Tuning an antibody against a TrmB domain protein

The target is a transcription regulator TrmB N-terminal domain-containing protein from unclassified Chloroflexota: MSSQVLQADAMRNSKVRPWTFLTYHGRVLVYLVKHPQATCREIAQEAGVTERAIQKVIHDLIADGYIIRQKVGRGNNYQIHPELPMRHRMEREHAVGDLIRALG

The starting binder is an antibody Fv: VH: QVQLVQSGAEVKKPGASVKVSCRASGYTFNNHSMSWVRQAPGQGLEWMGWILAIPPYADYSQKLQGRVTMTTDTSTNTVYMELRTLQSDDTAVYYCARNPAWTPNNYDYFGMDVWGQGTTVTVSS VL: DVVMTQSPLSLPVTLGQPASISCRSSQSLSLGYGDSYLNWFQQGPGQSPRRLIYKASNRVSGVPDRFSGSGSGTDFTLKISRVEAEDVGVYYCMQSRLRRPTFGGGTKVEIK

Predicted complex (target, then binder):
């Protein structure tokens, strides 16, 4: 059995997606600025991922204070804190509001 | 009638610490961060840092990192600034200054739109 | 850090005449095509600073219309069309483009 057959199988079974500029954390944050009452289901549909993946992203954003979830009637409202810093040292001189302003 | 009322003048010796308070009224305290700015005699304005109560977060100038701590008390709408290991060049008037709240139409959240009356801190041997 | 350079350092003016103060930043204060995050503050003798102008050209409510701001990118100007006695004091520009704001060195306006 040749290594070329194994490589072809690996590529066929791979769910390779084109890379994108943003992580899901950045993407969800920007989305919530415009849609502060979006449900996890709605966000998951827009992002093309599972609701569980979106719940994890939202949990991370809440844990580090970038969003605050507030109950409004039967749903949620997300308050955004764009004055907080970008997280990587290459971009940490910027508030996350710079990302939001560029894409919002 | 947004108001920021600061604690009174302090005289300190080198090596001591000072803690200045700033009590806010007339607005929703948790919606705004607060900057601290100092001004040495005859000198310009120097930004020291800012603090947000909820979520708890503070950012300090690189010059003062390690010597300054800012805290809040949301039950009294008060911000505190503590400067440690005081030297004579820390003699200044210390101001609190409120930052505007963010909205999707206004990214002016570092703008310092309301100022306290200032607190004179004198460091002398 | 963004360095803010003001000129002149001292500006004696005659009552009723115009005054102009320059501020230059070491890097652009624009976020792409949008507003420039440059503020002007006024500090009268013995007083706390107050903000006059935000986002380069927007007057704060209650600031007289004789004050105007202009400029974009790295070069900014504060103008007083007709100086009044109450306008004496020190004027500061401040960048709020990055999360650590910085002030210019100040311009002292005084009546000659």
């Amino acid at each position: 059995m040749s290594s070329q057959v194994l490589q072809a199988d690996a590529m066929r079974n791979s769910k390779v997606r084109p890379w994108t500029f943003l992580t899901y954390h950045g993407r969800v944050l920007v989305y919530l600025v415009k849609h502060p009452q979006a449900t996890c289901r709605e966000i998951a549909q827009e992002a093309g991922v599972t609701e569980r993946a979106i719940q994890k992203v939202i949990h991370d954003l809440i844990a580090d204070g970038y969003i605050i979830r507030q109950k409004v009637g039967r749903g949620n409202n997300y308050q955004i804190h764009p004055e907080l810093p970008m997280r990587h040292r290459m971009e940490r001189e910027h508030a996350v509001g710079d990302l939001i302003r560029a894409l919002g | 009638q947004v108001q920021l009322v600061q604690s009174g003048a302090e005289v300190k010796k080198p090596g001591a610490s000072v803690k200045v308070s700033c009590r806010a009224s007339g607005y929703t305290f948790n919606n705004h961060s607060m900057s601290w700015v100092r001004q040495a005699p005859g000198q310009g304005l120097e930004w020291m840092g800012w603090i947000l109560a909820i979520p708890p977060y503070a950012d300090y100038s690189q010059k003062l990192q390690g010597r300054v701590t800012m805290t809040t008390d949301t039950s009294t709408n008060t911000v505190y600034m503590e400067l440690r290991t005081l030297q004579s060049d820390d003699t200044a008037v210390y101001y609190c200054a409120r930052n505007p709240a963010w909205t999707p139409n206004n990214y002016d959240y570092f703008g310092m739109d309301v100022w306290g009356q200032g607190t004179t801190v004198t460091v002398s041997s | 850090d963004v360095v803010m350079t003001q000129s002149p350092l001292s500006l004696p003016v005659t009552l009723g005449q115009p005054a102009s103060i320059s501020c230059r930043s070491s890097q652009s204060l624009s976020l792409g095509y949008g507003d420039s995050y440059l503020n002007w503050f006024q500090q009268g003798p013995g007083q706390s600073p107050r903000r006059l102008i935000y986002k380069a050209s927007n007057r704060v409510s209650g600031v007289p219309d004789r004050f105007s701001g202009s400029g974009s990118g790295t070069d900014f100007t504060l103008k007083i069309s007709r100086v009044e006695a109450e306008d004496v004091g020190v004027y500061y520009c401040m960048q709020s483009r990055l999360r650590r704001p910085t002030f210019g060195g100040g311009t002292k306006v005084e009546i000659k």

The site is mostly loops, around target H81 to P85 and R92 to A95, with helices supplying V33, G97, D98, I100 and R101. Numbering runs sequentially along each chain. Antibody residues are marked heavy or light, and all others are the target's. The structures and the effect of every change come from computer predictions, not measurements. Each mutant is compared with the parent sequence, the best design up to that point.

Tighter or looser binding after heavy Y109R + heavy F110Y? Much looser, by prediction. In the parent sequence, both CDR-H3 rings rest against target E83 and A95, and heavy Y109 also meets P82. The mutant cannot be placed reliably. Trading a ring for a flexible, charged chain may spoil the fit, though the added hydroxyl next door could matter too.

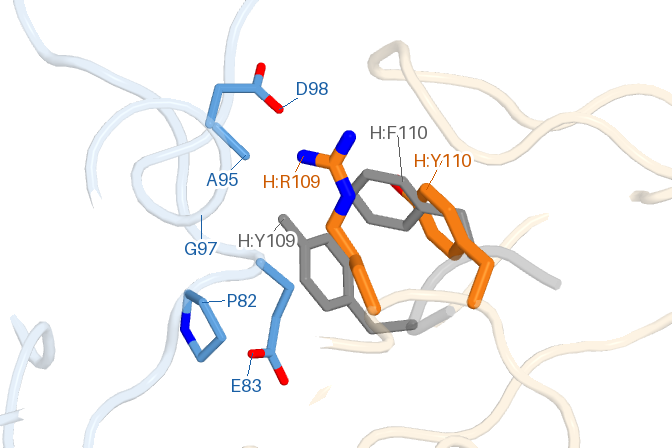
Heavy Y109R + heavy F110Y, with old side chains gray, new ones orange, and target residues including P82, E83 and A95 blue. In every panel, a dashed line is a polar contact in that particular model; the text goes by what most predictions agree on, which may be fewer bonds.

Does heavy W102M leave the target bound more firmly? No, the predicted hold is far less firm. This CDR-H3 tryptophan covers target V33, I80 and P82, and with methionine no convincing complex emerges. Both are hydrophobic, so the patch probably needs the breadth of the ring.

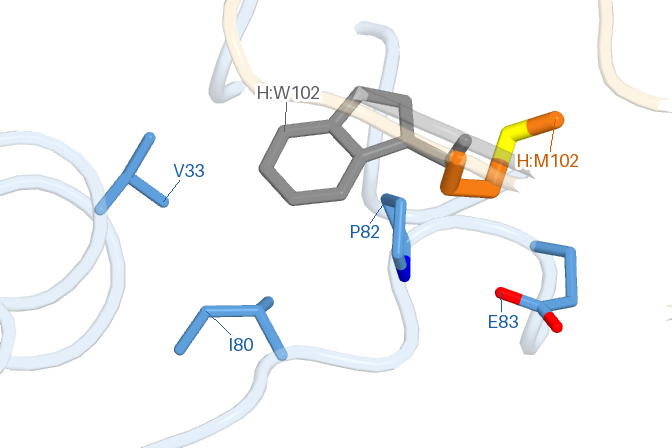
Heavy W102M beside target V33, I80, P82 and E83.

Would heavy I54N + light D35W make a stronger or weaker binder? Weaker, as modelled. Heavy I54 in CDR-H2 only grazes target I68 and H81, whereas the asparagine makes a backbone hydrogen bond to H81. In CDR-L1, tryptophan lies against target R101 but gives up the aspartate's salt bridge. Either change could be responsible.

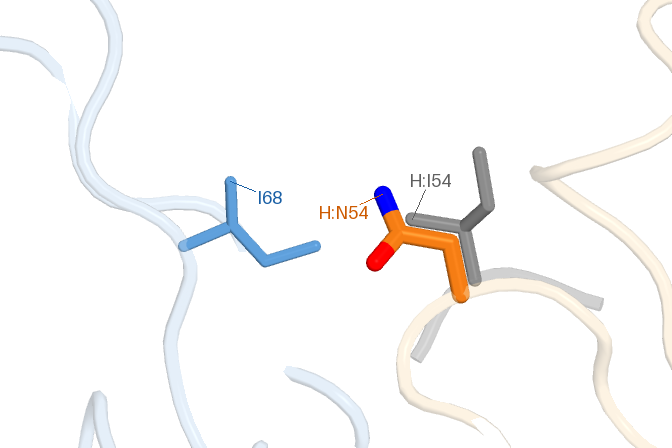
Heavy I54N beside target I68.

Is binding tighter or looser with heavy W50R? It is predicted to be tighter, and the change joins the parent sequence. The CDR-H2 tryptophan leans on target E83, yet the arginine finds no lasting partner, even in that acid. Elsewhere, light R99 gains a backbone-to-backbone hydrogen bond with target E93, and heavy L52 leaves H81. A positive charge near E83 may help, but the contacts do not clearly explain the gain.

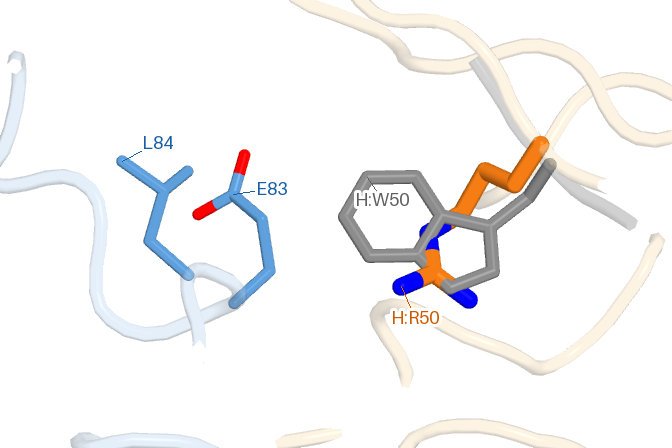
Heavy W50R with target E83 and L84.

Is the target held more firmly after heavy Y107R? No, far less firmly in the prediction. This CDR-H3 tyrosine lies along target G97, I100 and R101, and the mutant has no dependable binding position. Arginine removes the ring and could also repel R101.

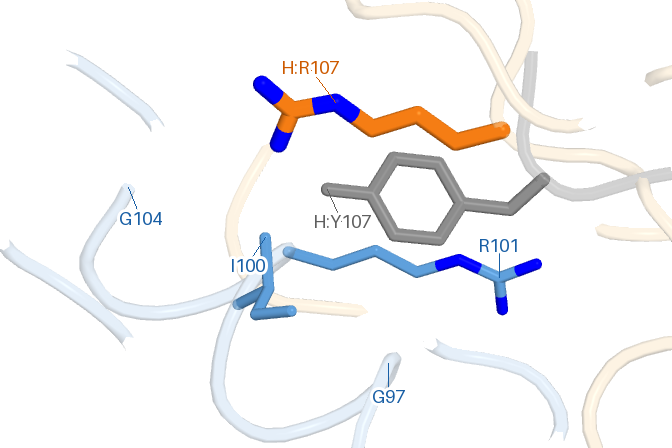
Heavy Y107R with target G97, I100, R101 and G104.

With heavy P55Y + light R99H, is the binder stronger or weaker? It is computed to be much weaker. Heavy P55 in CDR-H2 nestles against target G65, H81 and L84, while tyrosine touches D64 and G65 and hydrogen-bonds to the backbone of A63 and D64. In CDR-L3, histidine keeps the arginine's bonds to the backbone of target R92 and E93 and removes a positive charge near R92. These apparent gains leave the drop unexplained, although the compact, rigid proline may be missed.

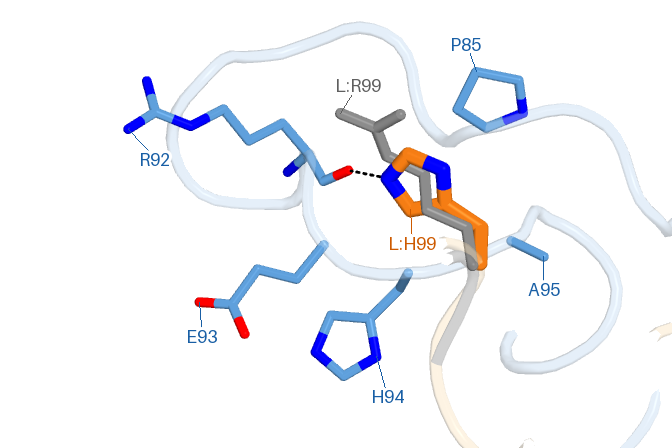
Light R99H with target P85, R92, E93, H94 and A95.

Does heavy Y107D + light R97L tighten or loosen binding? Predicted binding loosens sharply, with no trustworthy arrangement of the complex. The pair removes both the ring against target G97, I100 and R101 and the CDR-L3 salt bridge to D98. An aspartate might in principle pair with R101, but it does not rescue this mutant.

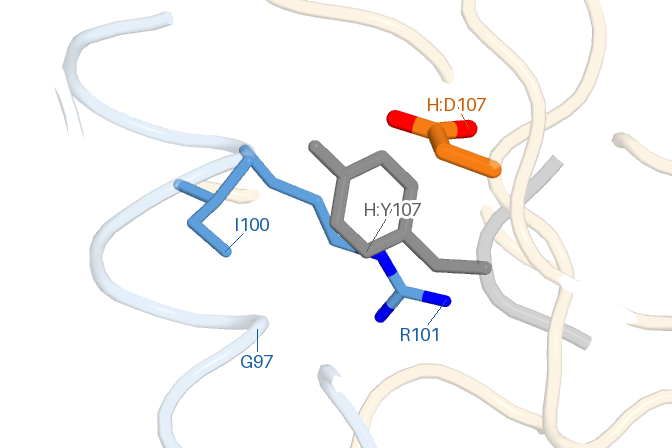
Heavy Y107D beside target G97, I100 and R101.

Does heavy L52V + heavy I54F give a firmer hold than the parent sequence? No, the expected hold is much less firm. Heavy L52 touches target E83 and heavy I54 skims I68 and H81, but the mutant's placement is uncertain. Shortening one side chain while enlarging the other may upset the fit of CDR-H2.

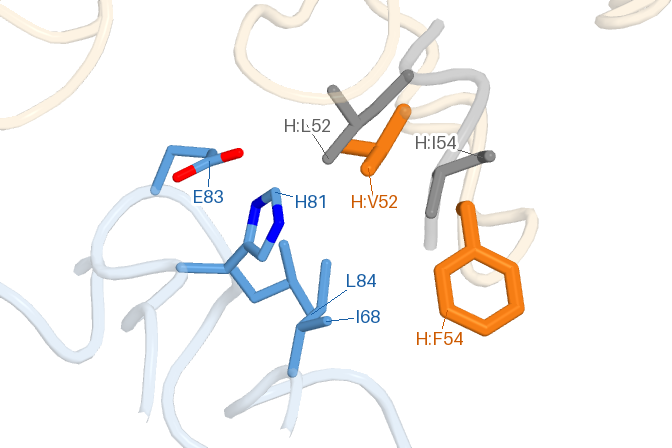
Heavy L52V + heavy I54F with target I68, H81, E83 and L84.

Would you call heavy L52F + heavy Y109K stronger or weaker? The prediction says weaker. Phenylalanine keeps the leucine's contact with target E83 and adds L84. Lysine forms a salt bridge with target D98 but abandons the tyrosine's place on P82, E83 and A95, and neighboring contacts rearrange. The new charge pair may not repay the lost packing.

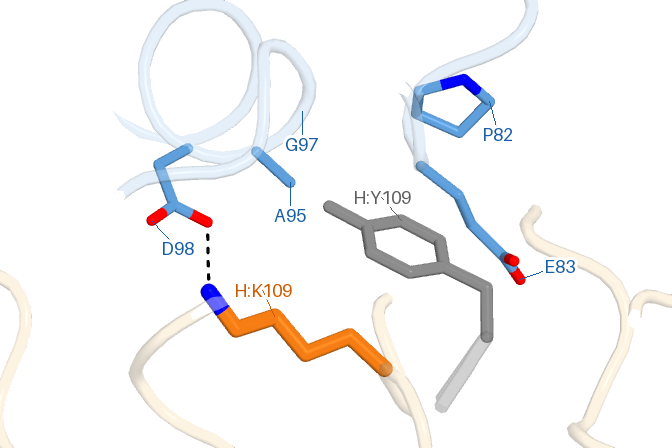
Heavy Y109K with target P82, E83, A95, G97 and D98.

Tighter or looser after heavy Y109F + light L31M? Looser, as computed. Phenylalanine keeps target P82 but exchanges E83 and A95 for G97 and R101. In CDR-L1, methionine retains the leucine's contacts with target D98 and R101 and adds A102. The antibody also shifts on the target, and heavy F110 loses A95, so the cost may be spread across the interface.

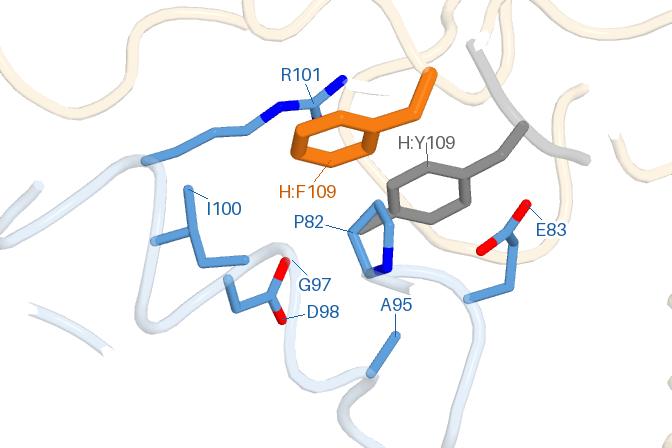
Heavy Y109F with target residues including P82, E83, A95, G97 and R101.

Does heavy I54L secure the target more firmly? No, the modelled hold is about equal, so the parent sequence stays. Leucine settles against target I68, which isoleucine only brushes. Extra contact at this edge seems to be worth little.

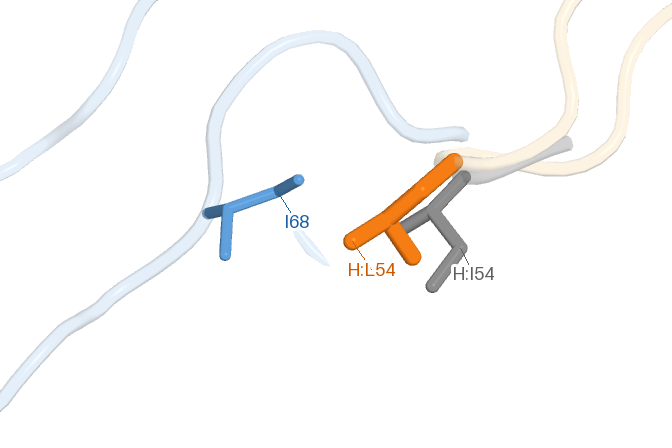
Heavy I54L beside target I68.

If we make light L31I + light Y37Q, is the result stronger or weaker? Stronger, by prediction, and both changes enter the parent sequence. Isoleucine keeps the leucine's contact with target R101 but drops D98. Light Y37 has no consistent partner by this stage, and glutamine only just reaches R101. Heavy L52 regains target H81, while light D35 loses its salt bridge to R101 and light R97 now sits near that like charge. These contacts offer no clear reason for the gain, and neither change can be credited alone.

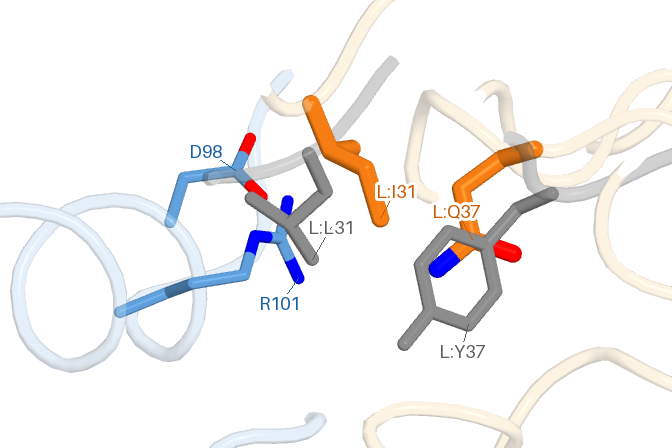
Light L31I + light Y37Q with target D98 and R101.

Is binding tighter or looser with heavy W102Y + light L98D? It is predicted to be far looser. The smaller ring keeps target I80 and P82 but no longer reaches V33. Light L98 rests on target E93 and H94, whereas aspartate makes no stable contact, perhaps repelled by E93. Light R99 gains a salt bridge to E93, but the lost packing probably outweighs it.

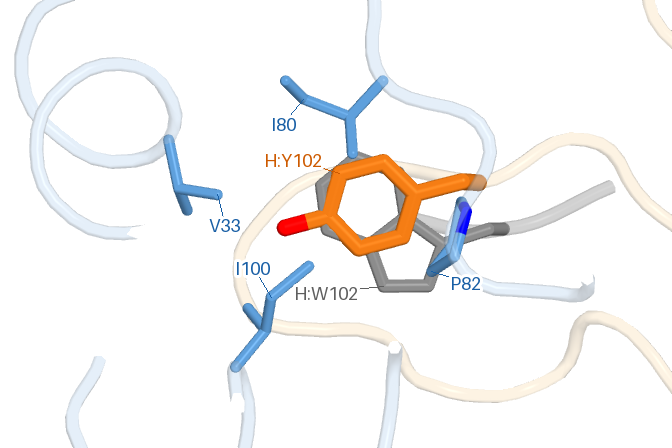
Heavy W102Y with target V33, I80, P82 and I100.

Is the target bound more firmly after heavy Y109F + light R97L? No, much less firmly, as modelled. This time phenylalanine preserves the contacts with target P82, E83 and A95 and adds G97. Leucine loses the arginine's salt bridge to target D98 and hardly meets H94 or D98. That makes the missing bridge the likelier cause, although the tyrosine hydroxyl may count as well.

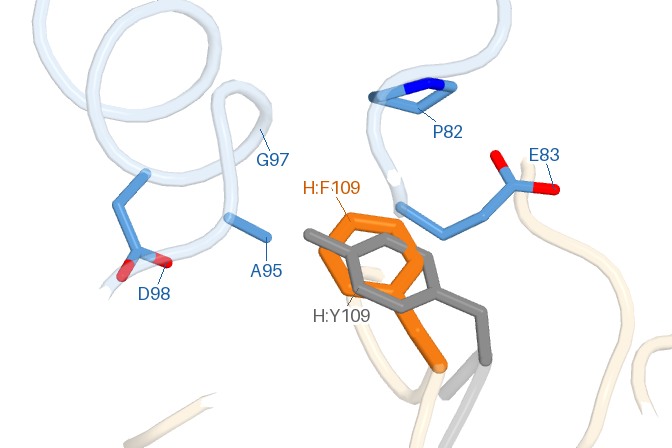
Heavy Y109F with target P82, E83, A95, G97 and D98.

Would heavy Y109R alone give a stronger or weaker binder? A far weaker one is predicted, with no reliable binding position. Here the change is isolated, which suggests that arginine cannot replace the ring against target P82, E83 and A95, even with acids nearby.

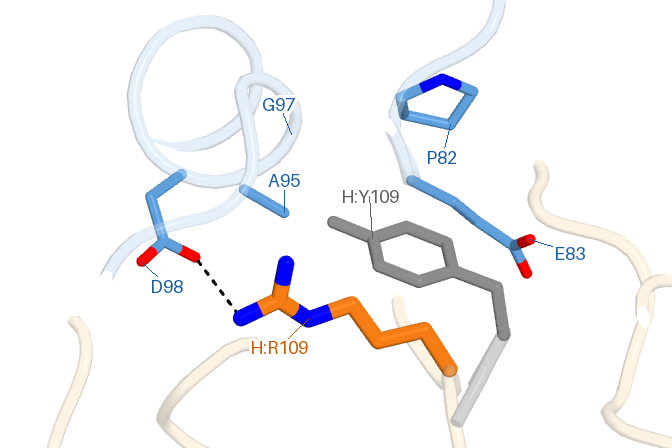
Heavy Y109R with target P82, E83, A95, G97 and D98.

Tighter or looser binding after heavy Y107Q? Much looser, in the prediction. Glutamine still touches target R101 but loses G97 and I100, and heavy Y109 slips off A95. Positive, negative and neutral replacements have now all appeared in much poorer mutants, which points to a need for the tyrosine's broad surface.

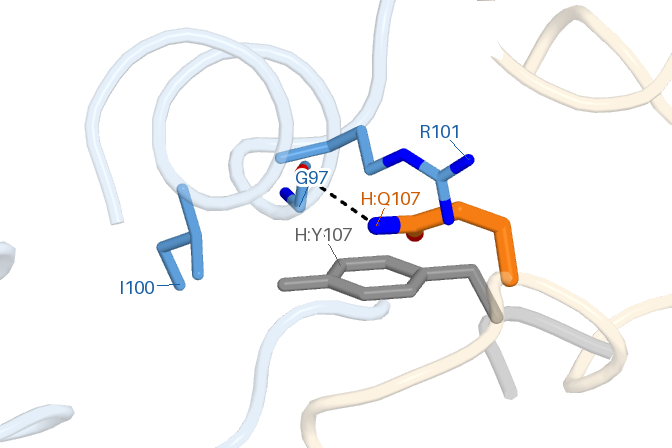
Heavy Y107Q beside target G97, I100 and R101.

The best design overall carries heavy W50R + light L31I + light Y37Q. It is predicted to bind far better than the starting antibody, with moderate confidence in the modelled interface.

Its sequence is: VH: QVQLVQSGAEVKKPGASVKVSCRASGYTFNNHSMSWVRQAPGQGLEWMGRILAIPPYADYSQKLQGRVTMTTDTSTNTVYMELRTLQSDDTAVYYCARNPAWTPNNYDYFGMDVWGQGTTVTVSS VL: DVVMTQSPLSLPVTLGQPASISCRSSQSLSIGYGDSQLNWFQQGPGQSPRRLIYKASNRVSGVPDRFSGSGSGTDFTLKISRVEAEDVGVYYCMQSRLRRPTFGGGTKVEIK

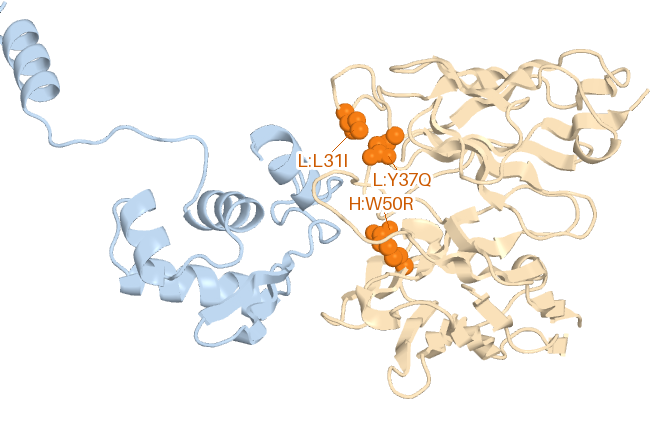
The final complex, with the target pale blue, the antibody pale orange and the changed side chains as orange spheres.

Against this target, the predictions favor an aromatic CDR-H3: heavy W102 across target V33, I80 and P82, heavy Y107 along G97, I100 and R101, and heavy Y109 and heavy F110 over E83 and A95. With less certainty, because the evidence comes from paired changes, they favor a compact heavy P55, a positive light R97 for target D98 and a hydrophobic light L98 against E93 and H94.

The predicted room for improvement lies beside that core, with arginine at heavy 50 and the pairing of isoleucine at light 31 with glutamine at light 37. Avoid trading the CDR-H3 rings for flexible or charged side chains, even when an opposite charge on the target looks within reach.